The target is riboflavin kinase from Thermoplasma volcanium.

Target sequence: MDTSDQYYRAIKKIKEASDSSNKAYLTSSKLANMLGLSQQSASRIIIDLEKLGYITRTVSKRGQLLTITEKGLDLLYTEFAELSRILSIKSNIVMTGIVVPGMGEGKYYISRKQYIIQFQEKLGIIPYLGTLNIKVDPSSIPELRKLRGFTGIHIEGFRTEDRTFGSVKAFRCKTNGVPSFLIMPERTVYTDVVEIISDKYLRNELNLKDGDEVTIEVTA

Starting minibinder sequence: MSKDERESERYEEIMAFIFARLMIQGDMDGLAEHVGLVAGFFGADAARRALDRGIELYRASQQ

This is the structural model for those sequences.
């Protein structure tokens, strides 16, 4: 609780001091001043952040370089989403990407009784049994990070005798203007590929082939 | 009716709708694939029931 608050506050200060690549040269002494803590406490926080995977650090002739990981950034974007909810601020998230082939498993997961009933009940669609897979353009990765912080519509996971199917979160969106849903695991996976479902066969509806560019618009 | 029976009935109706949609679209390869998925997950009887219901829905849509 209090420790988690310290980690969030430290990552916030490190990000504030960071360049566009999420890197900052910071000593424990400088971080201590920024946090209003002792140098010993700041040094321990840096060690803890690295151990927990929120930052990496490199020591060189120029000094200690701290890099915020995707996991570290997720602390900030999760708080941003919570504050947005509390303050009634809507985020218009626009991403571009290219169509990529799926791994072939989307139709099998979507057709499972436990998922498809929830898609109908919670999203109001009887989906085409397949996903449209989009590799998000590098320029849109910051928007993807922002979206990951939001809760979306919860789709409860389940277990079968053979394996566990995780909980999923869904976001109402438009893919090249066509109403659809962007789905992702609730247990965060830091991938640049997103999955889109719809009641329509989107490749056919939008005349899409692998390599084609799409625009995804979400209000979160 | 038990919760399991209600969920199974709901699932079969959803799949029947999907089958009918595929028939309307003329996607017979997709139909065969999806009937196979239901059969693999829930057995041949469930797939047959959903397919029979899907055919009923398809025929109704042709009126």
């Amino acid at each position: 609780m209090d420790t988690s608050d310290q980690y969030y506050r430290a990552i916030k200060k490190i990000k504030e001091a960071s360049d566009s690549s999420n890197k900052a040269y910071l000593t424990s002494s400088k971080l201590a001043n920024m946090l209003g803590l002792s140098q010993q406490s700041a040094s321990r926080i840096i060690i803890d952040l690295e151990k927990l995977g929120y930052i990496t650090r490199t020591v060189s002739k120029r000094g200690q370089l701290l890099t915020i990981t995707e996991k570290g950034l997720d602390l900030l974007y999760t708080e941003f989403a919570e504050l947005s909810r509390i303050l009634s601020i809507k985020s218009n998230i626009v991403m571009t990407g290219i169509v990529v082939p799926g791994m072939g498993e989307g139709k099998y997961y979507i057709s499972r009784k436990q998922y498809i009933i929830q898609f109908q009940e919670k999203l109001g669609i009887i989906p085409y049994l397949g996903t449209l897979n989009i590799k998000v353009d590098p320029s849109s990765i910051p928007e993807l990070r922002k979206l990951r912080g939001f809760t979306g519509i919860h789709i409860e996971g389940f277990r079968t005798e053979d394996r566990t199917f995780g909980s999923v979160k869904a976001f109402r969106c438009k893919t090249n203007g066509v109403p659809s849903f962007l789905i992702m695991p609730e247990r965060t996976v830091y991938t640049d590929v997103v999955e889109i479902i719809s009641d329509k066969y989107l490749r056919n509806e939008l005349n899409l082939k692998d390599g084609d560019e799409v625009t995804i618009e979400v209000t979160a | 009716m038990s919760k399991d029976e209600r969920e199974s009935e709901r699932y079969e109706e959803i799949m029947a709708f999907i089958f009918a949609r595929l028939m309307i679209q003329g996607d017979m390869d997709g139909l065969a694939e999806h009937v196979g998925l239901v059969a693999g997950f829930f057995g041949a009887d469930a797939a047959r029931r959903a397919l029979d219901r899907g055919i009923e829905l398809y025929r109704a849509s042709q009126q």

All structures here are models, and whether an edit strengthens binding, weakens it or leaves it alone is decided by computation, not measurement.

## Candidate 1: Positions 10 and 34

With Arg10Glu and His34Gln, predicted affinity falls far below that of the starting design, which remains the parent. Binder Arg10 lies against target Ile117 and forms a salt bridge with Glu121, while binder His34 touches target Leu129. The candidate cannot be placed reliably. Repulsion between the two glutamates is a plausible cause, though neither edit is tested alone.

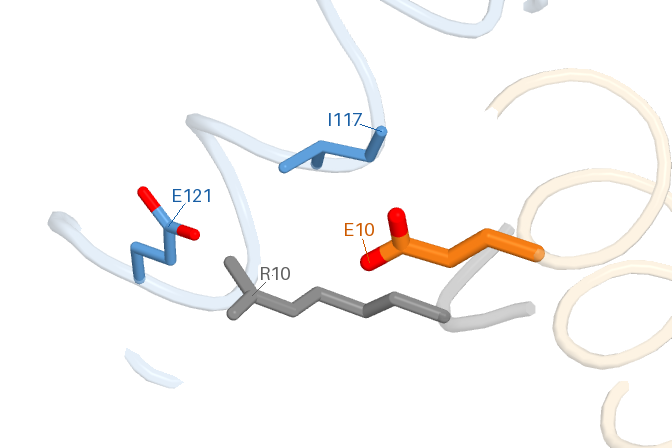
Arg10Glu beside target Ile117 and Glu121, with the old side chain gray, the new one orange and target residues blue. In every panel, a dashed line is a polar contact in that particular model; a bond that most other predictions lack is treated as absent in the text.

## Candidate 2: Positions 10, 11 and 33

Arg10Trp, Tyr11Asp and Glu33Gln come out far behind in the prediction. They remove the charges that pair with target Glu121 and Lys107. They also remove a tyrosine that hydrogen-bonds to the target's Ser111 backbone and rests on Lys113 and Ile116. The new pose is too uncertain to show which loss matters most.

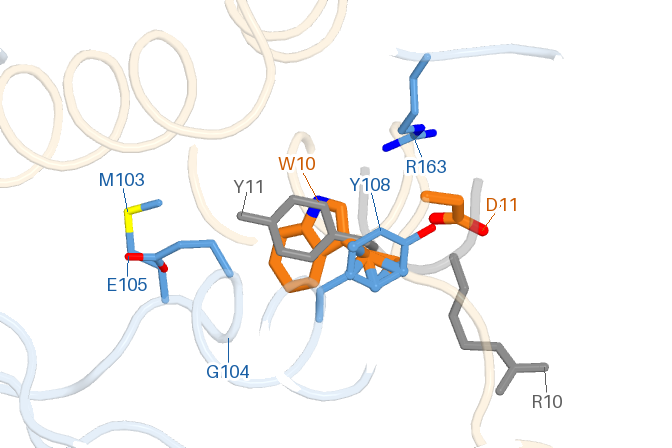
Arg10Trp and Tyr11Asp, with the old binder laid onto the new pose near target Met103, Glu105, Tyr108 and Arg163.

## Candidate 3: Position 34

His34Ile raises predicted affinity, and this candidate becomes the parent. Isoleucine keeps the contact with target Leu129 and also reaches Lys107, so the gain may come from added nonpolar packing.

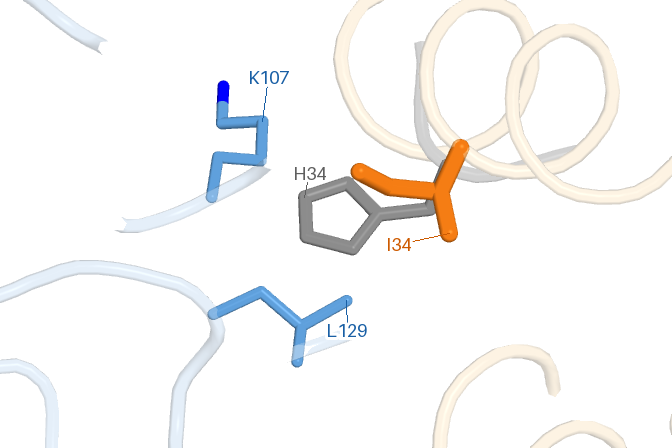
His34Ile with target Lys107 and Leu129.

## Candidate 4: Position 17

Phe17Gln leaves predicted affinity about level and is not kept. Both side chains lie against target Ile126, which suggests that this contact does not need an aromatic ring.

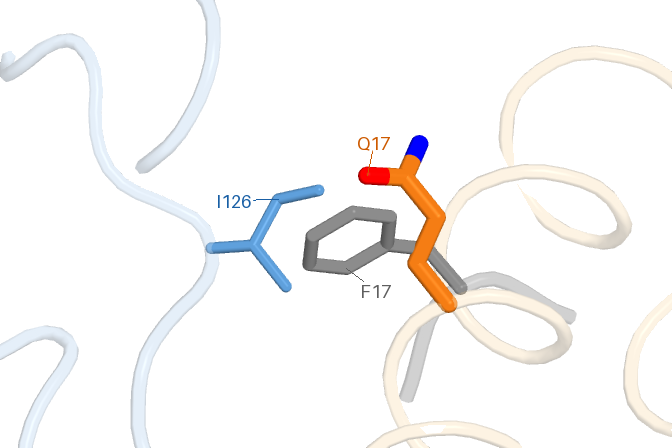
Phe17Gln next to target Ile126.

## Candidate 5: Positions 14, 34 and 37

Together, Ile14Leu, Ile34His and Leu37Ile come out ahead in the prediction, and all three are carried forward. Leu14 keeps target Ile116, Ile117 and Ile126 and adds Gln120. The restored His34 gives up target Lys107 but meets Tyr128 and hydrogen-bonds to the Leu129 backbone. Residue 37 moves from target Lys107 to Leu129. A closer fit to this largely hydrophobic surface is a reasonable explanation, but no single edit can take the credit.

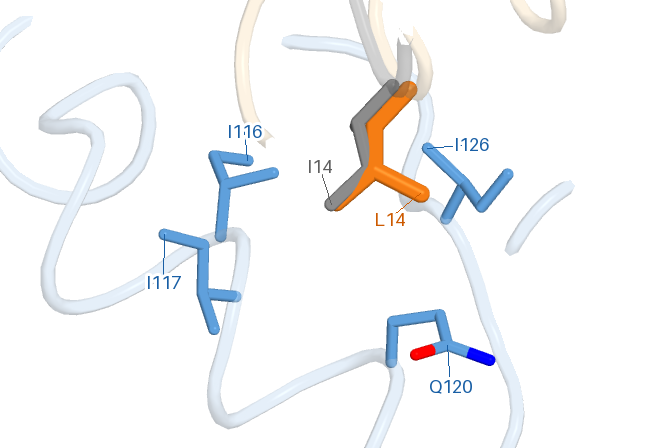
Ile14Leu among target Ile116, Ile117, Gln120 and Ile126.

## Candidate 6: Position 37

After Ile37Gln, predicted affinity falls sharply. The side chain leaves target Leu129 for Lys107, and binder Phe41 loses touch with target Ser111. A polar amide is probably a poor substitute for an aliphatic group beside that leucine.

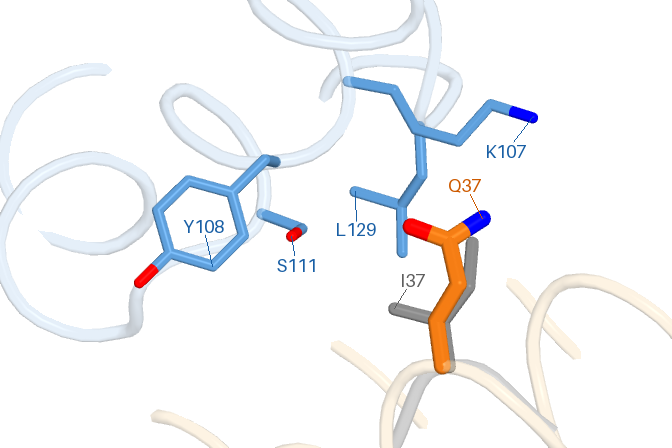
Ile37Gln with target Lys107, Tyr108, Ser111 and Leu129.

## Candidate 7: Position 21

Arg21Ile puts the candidate far behind the parent in the prediction. Arginine hydrogen-bonds to the target backbone at Ile126 and Asp199, whereas isoleucine makes no lasting contact. The position appears to need both reach and hydrogen-bond donors, and a short hydrocarbon offers neither.

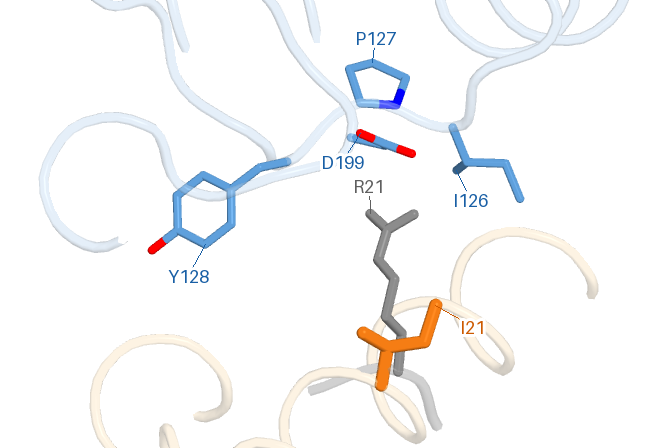
Arg21Ile near target Ile126, Pro127, Tyr128 and Asp199.

## Candidate 8: Positions 10, 34 and 42

Combining Arg10Lys, His34Asn and Phe42Tyr lowers predicted affinity. Lys10 adds a salt bridge to target Glu121, and Tyr42 a hydrogen bond to the target's Lys113 backbone. Asn34, however, only grazes target Lys107 and Leu129 and lacks histidine's backbone bond, while binder Leu22 parts from target Tyr128. The looser hold on this loop may outweigh the gains.

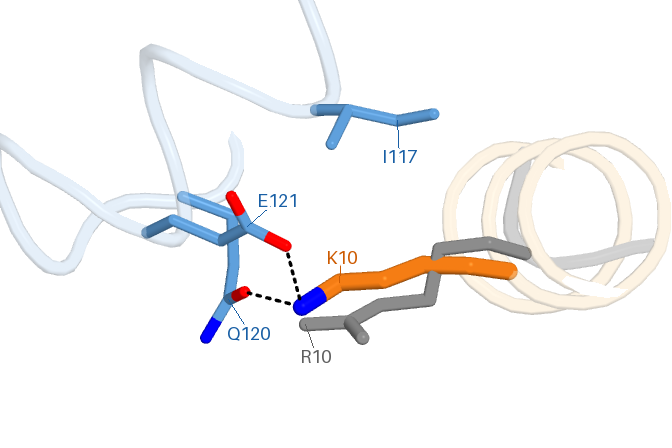
Arg10Lys with target Ile117, Gln120 and Glu121.

## Candidate 9: Positions 8, 34 and 41

Ser8Asn, His34Asn and Phe41Leu roughly match the parent in the prediction, so the parent stays. Asn8 preserves the hydrogen bond to target Lys113. This time Asn34 keeps histidine's contacts and adds a hydrogen bond to target Tyr128. Leu41 holds target Tyr108 and Ser111 but loses Arg112. Elsewhere in the binder, Leu14 sheds packing as Asp27 gains contacts, and these shifts may cancel.

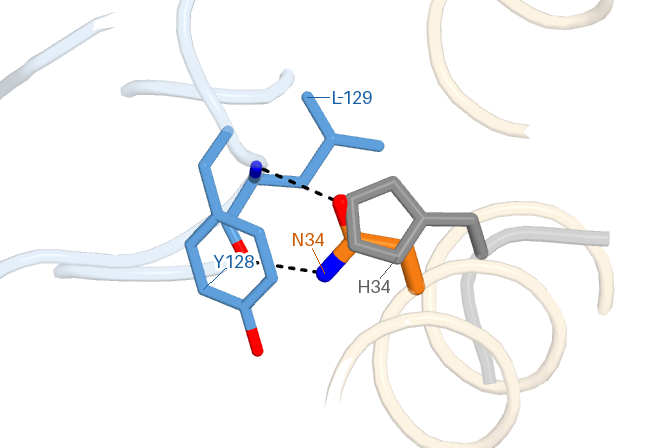
His34Asn beside target Tyr128 and Leu129.

## Candidate 10: Positions 7 and 14

Glu7Ser and Leu14Ile bring a large fall in predicted affinity. Serine scarcely reaches target Lys113 and Ile117, where glutamate rested, and Ile14 loses target Ile126. The salt bridge from binder Asp4 to target Lys113 also disappears. Thinner packing along the first helix is a likely cause, though the two edits cannot be separated.

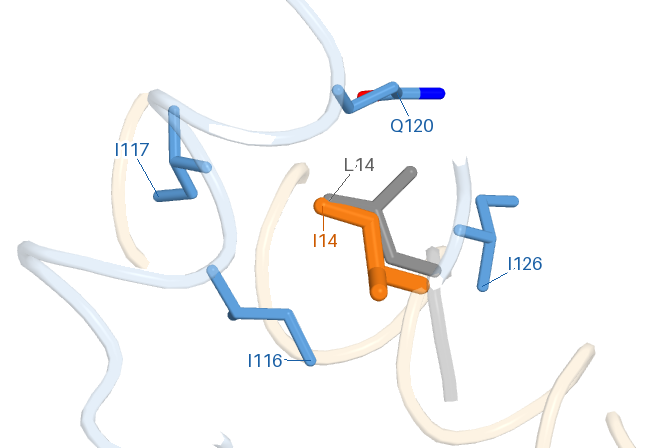
Leu14Ile among target Ile116, Ile117, Gln120 and Ile126.

## Candidate 11: Positions 41 and 42

With Phe41Trp and Phe42Trp, predicted affinity is essentially unchanged, and neither is kept. Trp41 still lies on target Tyr108 and Arg112 and adds hydrogen bonds to Ser111 and the Tyr108 backbone. Trp42 covers target Arg112 as well as Lys113. Larger rings seem to fit here, but the extra contacts bring no evident benefit.

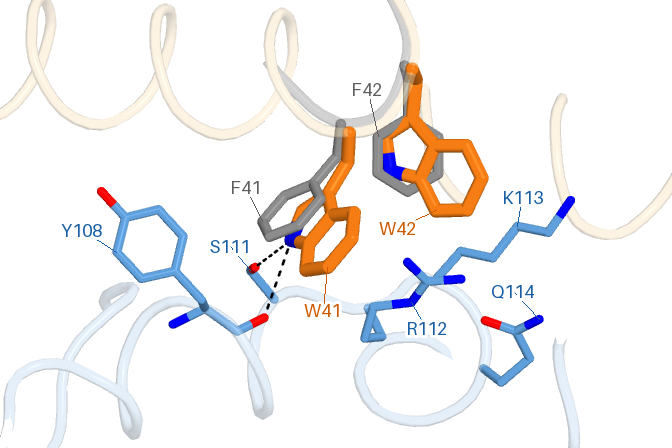
Phe41Trp and Phe42Trp with target Tyr108, Ser111, Arg112 and Lys113.

## Candidate 12: Positions 21 and 37

The pair Arg21Asn and Ile37Phe comes out far behind in the prediction. No dependable pose emerges, so the new contacts are unknown. Asparagine is probably too short to make arginine's bonds to target Ile126 and Asp199, and phenylalanine may crowd the space beside target Leu129.

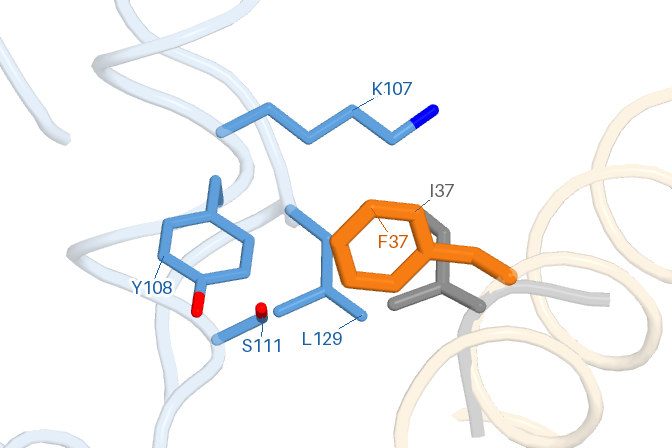
Ile37Phe with target Lys107, Tyr108, Ser111 and Leu129.

## Candidate 13: Positions 4, 34 and 42

When Asp4Glu, His34Asn and Phe42Tyr are combined, predicted affinity falls. Glu4 keeps the charge of aspartate but loses its salt bridge to target Lys113. Asn34 still touches target Leu129, without the backbone bond or the Tyr128 contact. Tyr42 again bonds to the target's Lys113 backbone, which apparently does not make up for these losses.

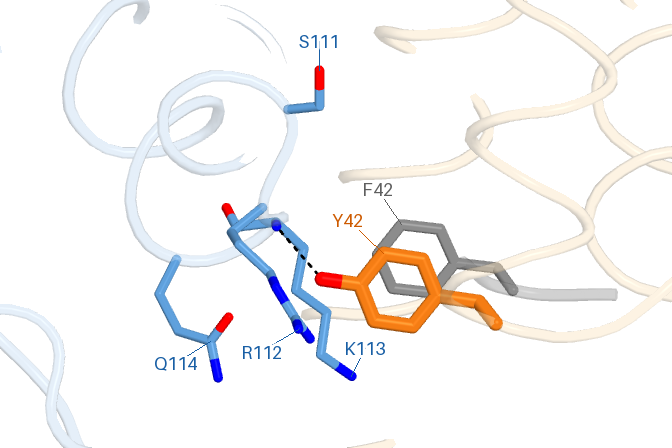
Phe42Tyr near target Ser111, Arg112, Lys113 and Gln114.

## Candidate 14: Positions 4, 7 and 8

Asp4Glu, Glu7Phe and Ser8Tyr send predicted affinity steeply down. In the parent, all three positions engage target Lys113, through a salt bridge, packing and a hydrogen bond respectively. Two bulky rings may disrupt this polar cluster, but the model gives no trustworthy placement to confirm it.

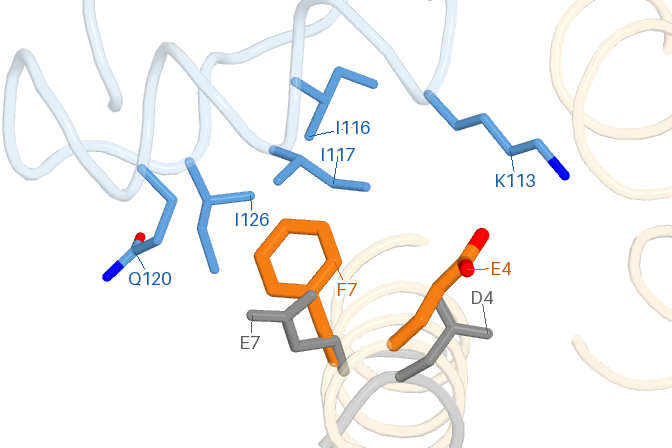
Glu7Phe and Asp4Glu, with the old binder laid onto the new pose near target Lys113, Ile116 and Ile117.

## Candidate 15: Positions 18 and 42

With Ile18Leu and Phe42Tyr, predicted affinity rises, and the candidate becomes the parent. Like isoleucine, Leu18 touches target Ile126 and Leu129. Tyr42 adds packing against target Arg112 and the bond to the Lys113 backbone, while binder Ile37 now reaches target Tyr108. Either edit could be responsible. Tyr42 also appears in two candidates that fall behind, but both of those have a weakened contact at position 34.

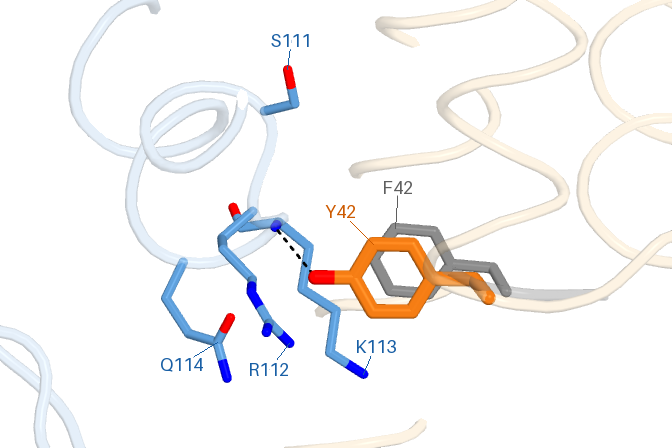
Phe42Tyr alongside target Ser111, Arg112, Lys113 and Gln114.

## Candidate 16: Positions 18 and 37

Leu18Tyr and Ile37Ala finish about even with the parent in the prediction and are not adopted. Ala37 keeps target Tyr108 but loses Leu129, while Tyr18 adds target Tyr128 and a hydrogen bond to the Leu129 backbone. The larger residue may compensate for the smaller one.

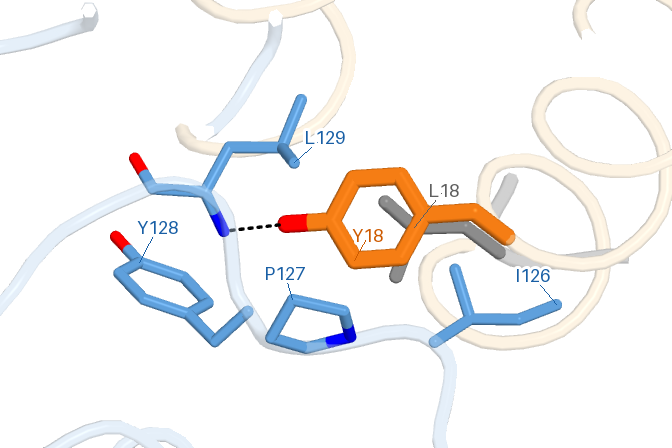
Leu18Tyr with target Ile126, Pro127, Tyr128 and Leu129.

## What the predictions favor

Candidate 15 is the best of the series, far ahead of the start in predicted affinity. It differs from the start by Ile14Leu, Ile18Leu, Leu37Ile and Phe42Tyr.

Final sequence: MSKDERESERYEELMAFLFARLMIQGDMDGLAEHVGIVAGFYGADAARRALDRGIELYRASQQ

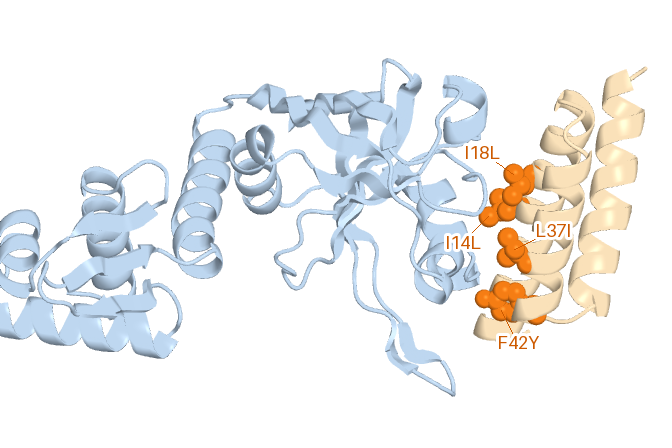
The whole final complex, with the target pale blue, the binder pale orange and the side chains that differ from the start as orange spheres.

The predictions favor an aliphatic center, with binder Leu14, Met15, Leu18 and Ile37 covering target Ile116, Ile117, Ile126 and Leu129. Around it, binder Tyr11, Arg21, His34 and Tyr42 hydrogen-bond to the target backbone. Of these four, the long donor at 21 has the clearest support from a single edit. Position 34 also accepts isoleucine and seems chiefly to need firm contact around target Leu129. Binder Asp4, Glu7 and Ser8 supply acidic and small polar groups around target Lys113.

There is more latitude at binder positions 17, 41 and 42. The predictions argue against shortening Arg21 or putting a polar amide at 37. On the less direct evidence of combined edits, they also disfavor acids at 10 and 11, and trimming or crowding the cluster around target Lys113.